How does a small helical protein grip a surface where arginines and histidines sit among prolines and an exposed tryptophan? Polar groups give up water when buried and need partners in return, while nonpolar groups need a close fit. The site belongs to D,D-heptose 1,7-bisphosphate phosphatase from Gemmatimonadota.

The target: MKRIPDAVFLDRDGTIMEDAHHIKSPKQVRLVPGAAAAVKKINDAKVPAIVITNQSGIARGIFTVDDYQAVRRQFESLLAAEGGGARIDASYYCPHHPSVAGPCSCRKPGTKMFEDAIRDFRLDPNKVAYVGDRWRDVAASKKIGGRGIMIESPMTTEEDRRLVREDGIETAASLADAVEMLFGLTEKDRAP

The starting 63-residue minibinder: MLSEKEKERLLKESEKVFDRLDNVLDYLIPKSGGPDSEDPTIREAIRILRKMSASINKFQKKL

A model of the two together, with the target as the first chain:
């Protein structure tokens, strides 16, 4: 039987929030169907739900940090409203892009944001889970440890699918399915 | 003169190309050990891909 994770690292765009070309206004925010309930399930298990997101639109000059923060606040408000009080326990973002300032240590598949969250929450790196819709969201599981699950979204590419197959990273159809794989403890529910 | 629909389509399609460049950069940069690869072929590929990404970003800002 699989042990429930000590924390779940979640991508935001394409995973919890519908991805629309460079969302920069709260008015553009829509949740992926079923995502709010999935986040609530993580919360109900008393497991930190932590967003780890690349926000290259900041470096690209498409939106500002203030725009990102306004979108984040609306995203969290919709989670609470649509998910019966669903919440994100922390958010980490990378504002960089290699085409503007060269490489950085935080842009996924780089591990810095995950390492910061592990430190900040005092987590065992072998007991965390990673969920996102791209290979770069889950690749850190092979370097840090823990369990990666890539889900499908309109942005998921065949290259992403090939890379996760090569790495032996698990897949699921949706965030709801990934959360069920992590927390759907049917055997535990029936166990003595 | 491009219509608003045509601008939307060009933004969407060019963003797909930008994303594909990101997939290659995200794969190559860690293998290079940083911004200056010791393998000159990988270093040149990263340089070219960065420039292509920058050009697409510049193009999108003009739409």
């Amino acid at each position: 039987m699989k042990r429930i994770p000590d924390a779940v690292f979640l991508d935001r765009d394409g995973t919890i929030m519908e991805d629309a070309h460079h969302i920069k206004s709260p008015k553009q925010v829509r949740l992926v169907p079923g995502a709010a309930a999935a986040v609530k399930k993580i919360n109900d298990a008393k497991v930190p739900a932590i967003v780890i997101t690349n926000q290259s639109g900041i470096a690209r000059g498409i939106f500002t940090v203030d725009d990102y923060q306004a979108v984040r606040r609306q995203f969290e408000s919709l989670l609470a409203a649509e998910g019966g009080g669903a919440r994100i326990d922390a958010s980490y973002y990378c504002p960089h892009h290699p085409s503007v300032a060269g490489p950085c240590s935080c842009r996924k598949p780089g591990t810095k944001m995950f390492e910061d969250a592990i430190r900040d929450f005092r987590l065992d790196p072998n007991k965390v889970a990673y969920v996102g819709d791209r290979w770069r969201d889950v690749a850190a599981s092979k370097k840090i440890g823990g369990r990666g699950i890539m889900i499908e979204s309109p942005m998921t590419t065949e290259e992403d699918r090939r890379l996760v197959r090569e790495d032996g990273i698990e897949t699921a159809a949706s965030l709801a399915d990934a959360v069920e794989m992590l927390f759907g403890l049917t055997e535990k529910d029936r166990a003595p | 003169m491009l219509s608003e629909k045509e601008k939307e389509r060009l933004l969407k399609e060019s963003e797909k190309v930008f994303d594909r460049l990101d997939n290659v950069l995200d794969y190559l940069i860690p293998k290079s050990g940083g911004p200056d690869s010791e393998d000159p072929t990988i270093r040149e590929a990263i340089r070219i891909l960065r420039k292509m990404s920058a050009s697409i970003n510049k193009f999108q800002k003009k739409l």

All structures and binding outcomes here are computed, not measured. Each round makes swaps in the binder and is compared with the baseline, the best design so far.

Q: Binder Asp19 and Asn23 engage the target's Arg134 and Arg136, and binder Asp22 its His97 and Arg107. Is D19E/D22A/N23F predicted to bind worse?

A: Yes, far worse, with no reliable placement on the target. Stripping polar partners from the arginines is a plausible cause.

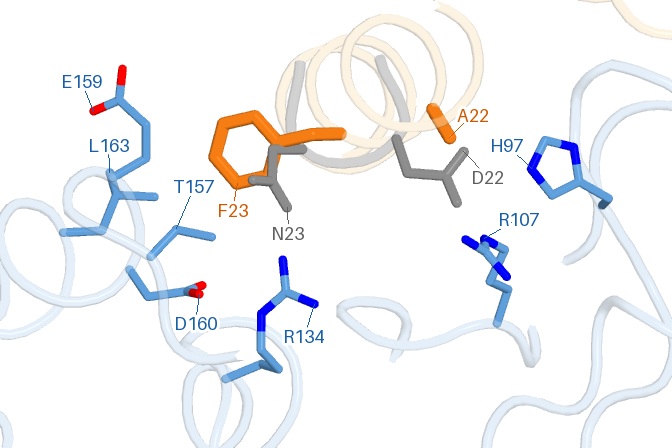
N23F and D22A near target His97, Arg107 and Arg134, with old side chains gray, new ones orange and target residues blue. These views use one predicted model apiece and draw its polar contacts as dashes; a bond that most other predictions lack is treated as absent in the text.

Q: Binder Leu11 has no steady contact, Leu25 grazes target Pro98, and Asn57 hydrogen-bonds to target Arg60. Is L11W/L25F/N57Q likely to harm binding?

A: Yes, likely harmful. Trp11 packs on the target's His22 and Ile62, Phe25 on its Pro98, and Gln57 bonds to its Ser99. Hydrogen bonding from binder positions 57 and 61 to Arg60 disappears, which may outweigh these gains.

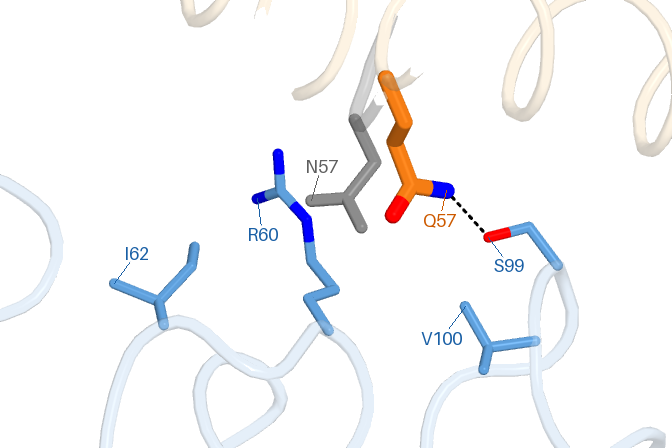
N57Q near target Arg60 and Ser99.

Q: Binder Asp22 pairs with target Arg107, while Pro35 makes no steady contact. Would D22N/P35T give a stronger or weaker predicted binder?

A: Far weaker, and its position becomes uncertain. Asparagine keeps aspartate's shape without its charge, suggesting that the charge matters, though the loop swap could contribute.

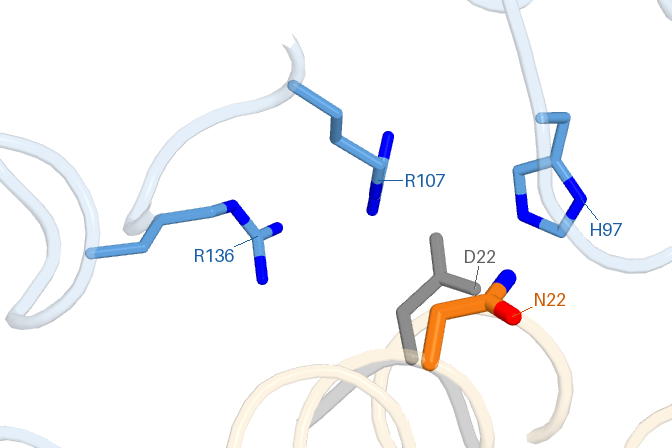
D22N laid onto the earlier design's pose, near target His97 and Arg107.

Q: Binder Phe18 lies against target Arg60 and His97, Asn23 bonds to target Arg134 and Arg136, and Ala54 brushes target Ser99. Would F18L/N23D/A54M be expected to bind better or worse?

A: Much worse, with no dependable pose. Leucine may be a poor substitute for a flat ring, or methionine may crowd the interface.

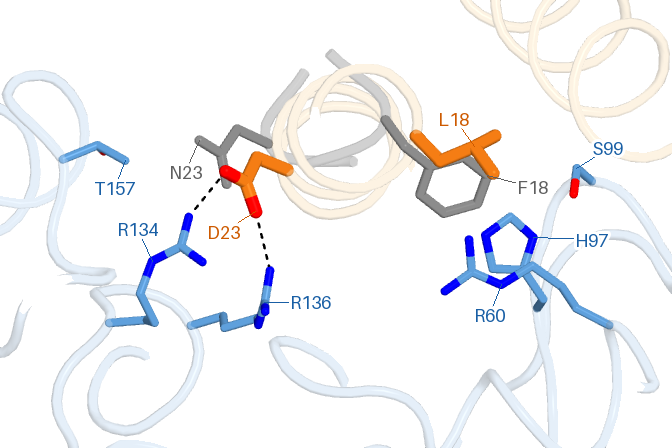
N23D and F18L near target Arg60, His97, Arg134 and Arg136.

Q: Binder Asp26 bridges target Arg107 and Arg136, and Arg50 rests on target Pro98. Is D26S/R50M a predicted gain in affinity?

A: No, modelled affinity falls. Ser26 still touches target Pro109 and Met50 meets target Ser99, but serine cannot form salt bridges. Binder Asp22 picks up Arg136, apparently without making up the loss.

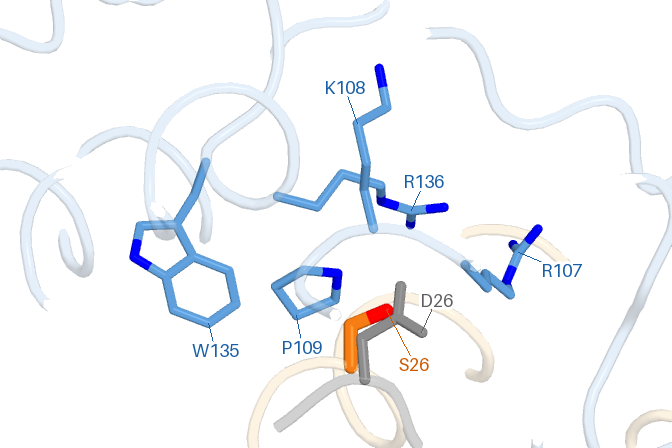
D26S near target Arg107, Pro109 and Arg136.

Q: Binder Glu15 engages target His22 and Arg60, Pro35 is free, and Asn57 bonds to Arg60. Is E15D/P35Y/N57E predicted to bind worse?

A: Yes, it is worse, although Asp15 and Glu57 pair with Arg60 and Tyr35 reaches target Pro103. The shorter Asp15 stops packing on His22, and binder links to target Arg134 and Arg136 thin out, perhaps reflecting a small shift.

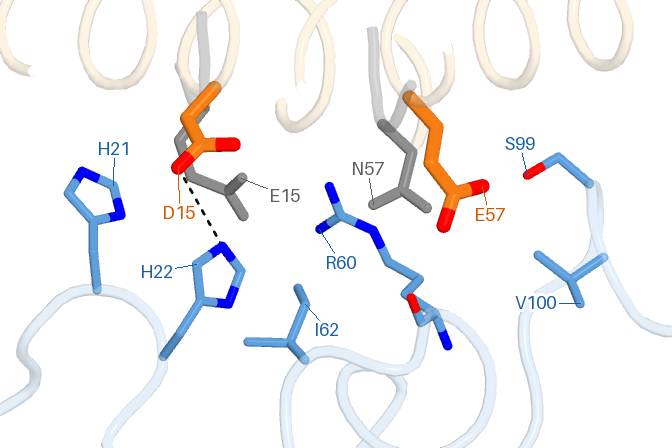
E15D and N57E near target His22 and Arg60.

Q: Binder Asp19 pairs with target Arg134 and Arg136, and Pro30 has no steady partner. Is D19R/P30F likely to harm binding?

A: No, likely beneficial, and it becomes the baseline. Arg19 turns to the target's His21 and Met155. Phe30 settles against its Pro109, Trp135, Ala139 and Lys143, and binder Lys31 pairs with its Asp167. Covering that largely nonpolar patch probably helps, as may removing a helix-straining proline.

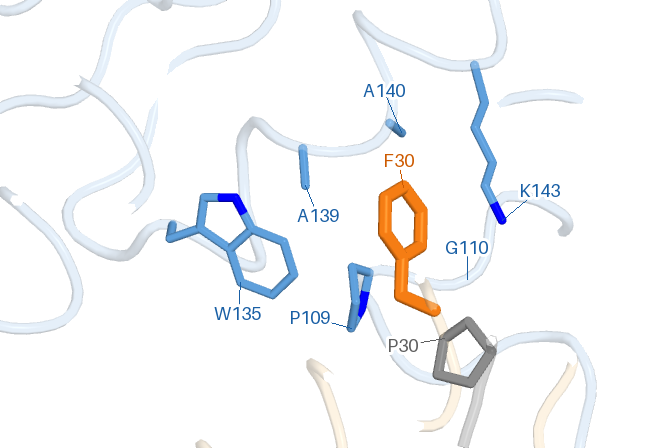
P30F near target Pro109, Trp135, Ala139 and Lys143.

Q: Binder Arg19, Ser53 and Asn57 hydrogen-bond to target His21, Ser99 and Arg60, respectively. Would R19Q/S53M/N57V give a stronger or weaker predicted binder?

A: Much weaker. Met53 packs on target His97, but Gln19 and Val57 scarcely reach the target. Valine's inability to bond to Arg60 through its side chain is one possible cause.

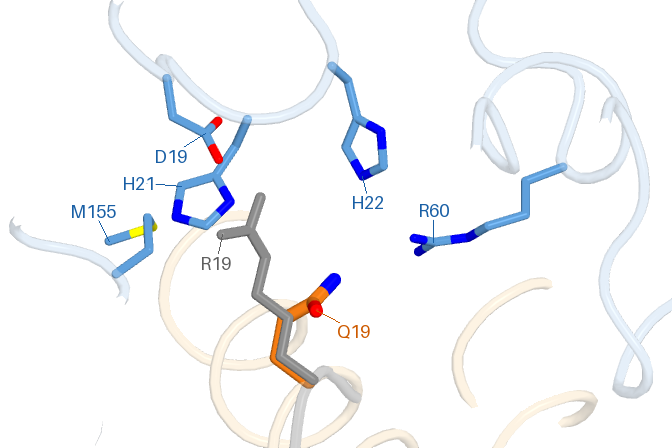
R19Q near target His21, His22 and Arg60.

Q: Binder Asp26 bridges target Arg107 and Arg136, Arg50 touches target Ser99, and Asn57 holds target Arg60. Would D26A/R50M/N57A be expected to bind better or worse?

A: Far worse. Ala26 keeps only target Pro109, Met50 lies on target Pro98, and Ala57 loses contact. Both helices surrender arginine partners, which likely explains the drop.

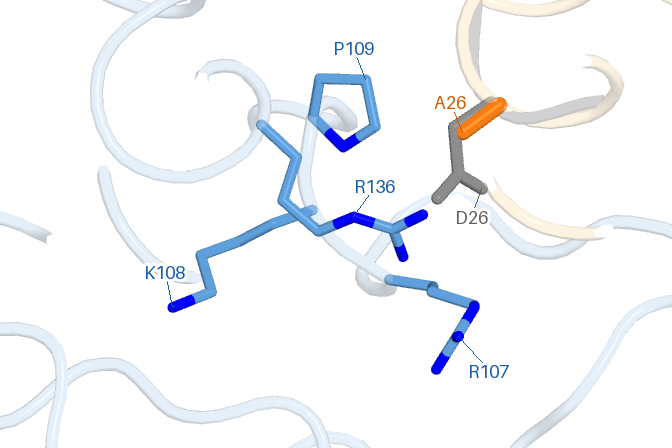
D26A near target Arg107, Pro109 and Arg136.

Q: Binder Tyr27 packs on target Trp135 and Leu163, Pro35 is free, and Arg50 touches target Ser99. Is Y27E/P35E/R50K a predicted gain in affinity?

A: Yes, modelled affinity improves, and all three swaps carry forward. Glu27 preserves the packing and adds a salt bridge to target Arg162, which may outweigh repulsion from target Glu159. Lys50 lies on the target's Pro98 and Ser99, while Glu35 stays free.

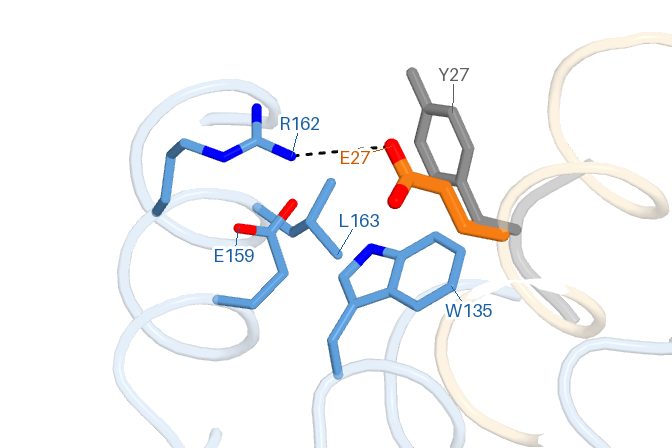
Y27E near target Trp135, Glu159, Arg162 and Leu163.

Q: Binder Asn23 bonds to target Arg134 and Arg136, and Ser53 skims target His97 and Ser99. Is N23D/S53M predicted to bind worse?

A: No, it is about equivalent, so the baseline stays. Asp23 forms salt bridges with those arginines and Met53 packs on His97, but binder Lys50 and Asn57 lose some packing. Gains and losses may cancel.

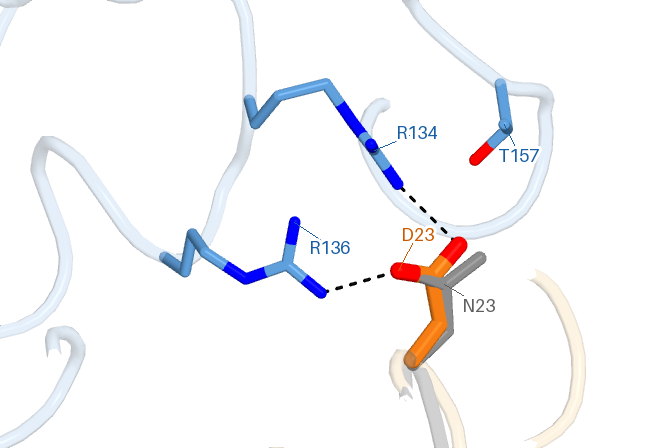
N23D near target Arg134 and Arg136.

Q: Binder Arg19 holds target His21, Asn23 bonds to target Arg134 and Arg136, and Ile29 now lacks steady contact. Is R19Q/N23D/I29A likely to harm binding?

A: No, likely beneficial, giving a new baseline. Gln19 makes little contact, Ala29 makes none steadily, and Asp23 pairs with the arginines. Removing a positive charge while adding a negative one plausibly suits this basic patch, though no swap is isolated.

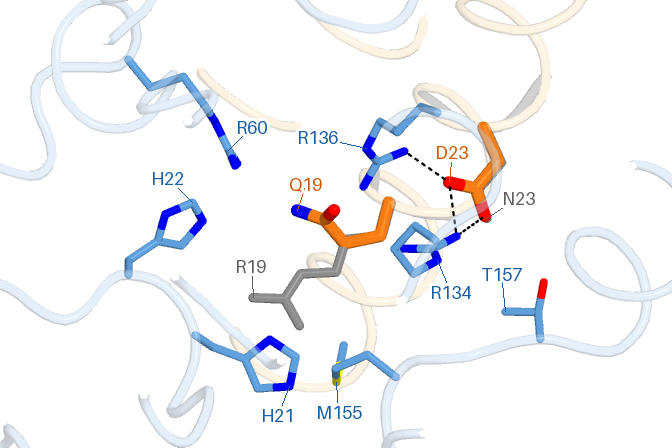
N23D and R19Q near target His21, Arg134 and Arg136.

Q: Binder Glu15 pairs with target Arg60, Asp26 with target Arg107 and Arg136, and Phe30 covers the patch by target Trp135. Would E15K/D26H/F30Y give a stronger or weaker predicted binder?

A: Far weaker, with no trustworthy pose. Lysine probably repels Arg60, histidine lacks aspartate's negative charge, and tyrosine's hydroxyl may be awkward to bury.

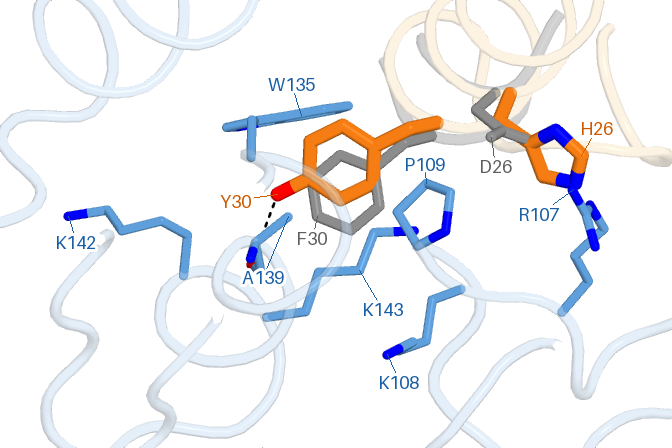
F30Y and D26H near target Arg107, Pro109, Trp135 and Arg136.

Q: Binder Glu15, Asp26 and Lys31 form salt bridges to the target's Arg60, its Arg107 and Arg136, and its Asp167, respectively. Would E15A/D26N/K31I be expected to bind better or worse?

A: Much worse, and the model cannot place it with confidence. Every swap erases a paired charge, so the damage may be shared.

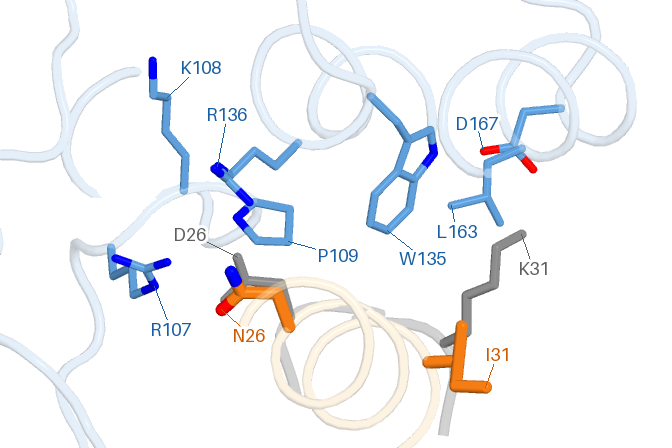
D26N and K31I laid onto the earlier design's pose, near target Arg107, Arg136 and Asp167.

Q: Binder Asp23 and Asp26 together engage target Arg107, Arg134 and Arg136, while Glu35 is free. Is D23Q/D26W/E35S a predicted gain in affinity?

A: No, modelled affinity falls sharply. Gln23 moves to target Glu159, Trp26 lies across the target's Arg107, Pro109 and Arg136, and Ser35 stays free. Packing seems unable to replace charge pairing here.

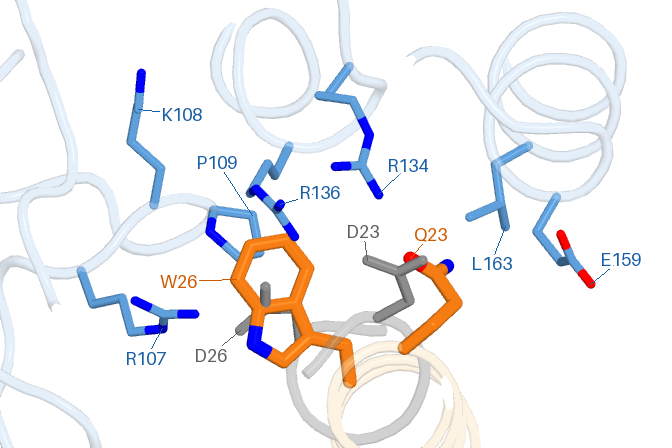
D26W and D23Q near target Arg107, Arg134, Arg136 and Glu159.

Q: Binder Glu15 holds target His22 and Arg60, Gln19 grazes them, and Lys50 rests on target Ser99. Is E15I/Q19E/K50A predicted to bind worse?

A: Yes, far worse. None of the new side chains makes much contact, and binder Phe18 comes away from the target's Arg60 and His97. Losing Glu15 may loosen this end of the helix.

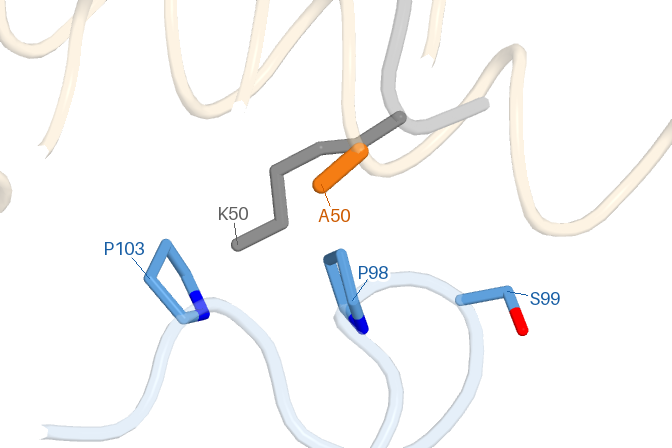
K50A near target Pro98 and Ser99.

Q: Binder Glu27 contacts target Trp135, Arg162 and Leu163, and Ser53 brushes target Ser99. Is E27Y/S53M likely to harm binding?

A: Yes, likely harmful. Tyr27 keeps only Leu163, and Met53 packs on target His97. Since S53M appeared in a neutral round earlier, losing the Arg162 salt bridge is the likelier cause.

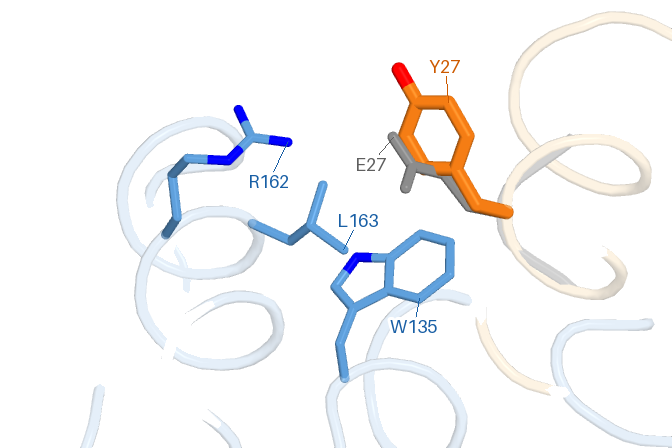
E27Y near target Trp135, Arg162 and Leu163.

Q: Binder Phe18 packs on target Arg60 and His97, and Glu27 pairs with target Arg162. Would F18P/E27Q give a stronger or weaker predicted binder?

A: Much weaker. Pro18 loses contact, and Gln27 keeps its packing but trades Arg162 for a hydrogen bond to target Glu159. Salt bridges from binder Glu15, Asp22 and Lys31 also vanish, suggesting that proline distorts the helix.

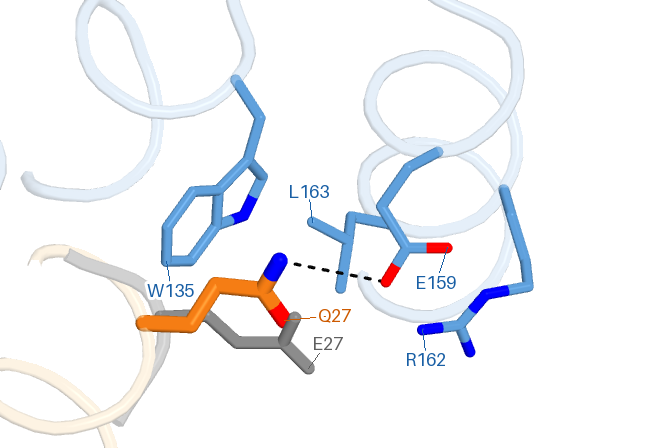
E27Q near target Trp135, Glu159, Arg162 and Leu163.

The best design comes from the twelfth round and differs from the start by D19Q/N23D/Y27E/I29A/P30F/P35E/R50K. It is predicted to bind far better, with a confidently modelled interface.

Its sequence: MLSEKEKERLLKESEKVFQRLDDVLDELAFKSGGEDSEDPTIREAIRILKKMSASINKFQKKL

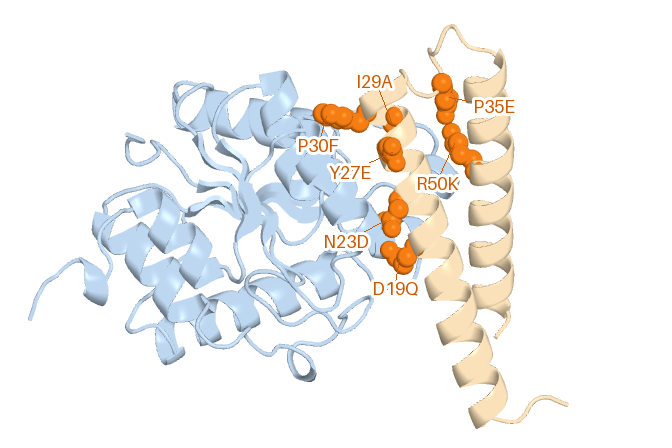
The final complex, with the target pale blue, the binder pale orange and side chains that differ from the start as orange spheres.

For this target, the predictions favor a first helix whose acids meet individual arginines. Binder Glu15 pairs with the target's Arg60, Asp22 with its Arg107, Asp23 with its Arg134 and Arg136, Asp26 with its Arg107 and Arg136, and Glu27 with its Arg162. They also favor phenylalanine at binder position 18, against target Arg60 and His97, and at 30, on the patch around target Pro109 and Trp135. Binder Lys31 complements target Asp167. On the second helix, the amides of Asn57 and Gln60 hydrogen-bond to target Arg60, and Lys50 rests on target Ser99.

Because swaps came in groups, each position's share remains an inference. The predictions argue against removing the negative charge at binder positions 15, 22, 26 and 27, replacing Asn57, putting proline at 18, or trading a salt bridge for bulk.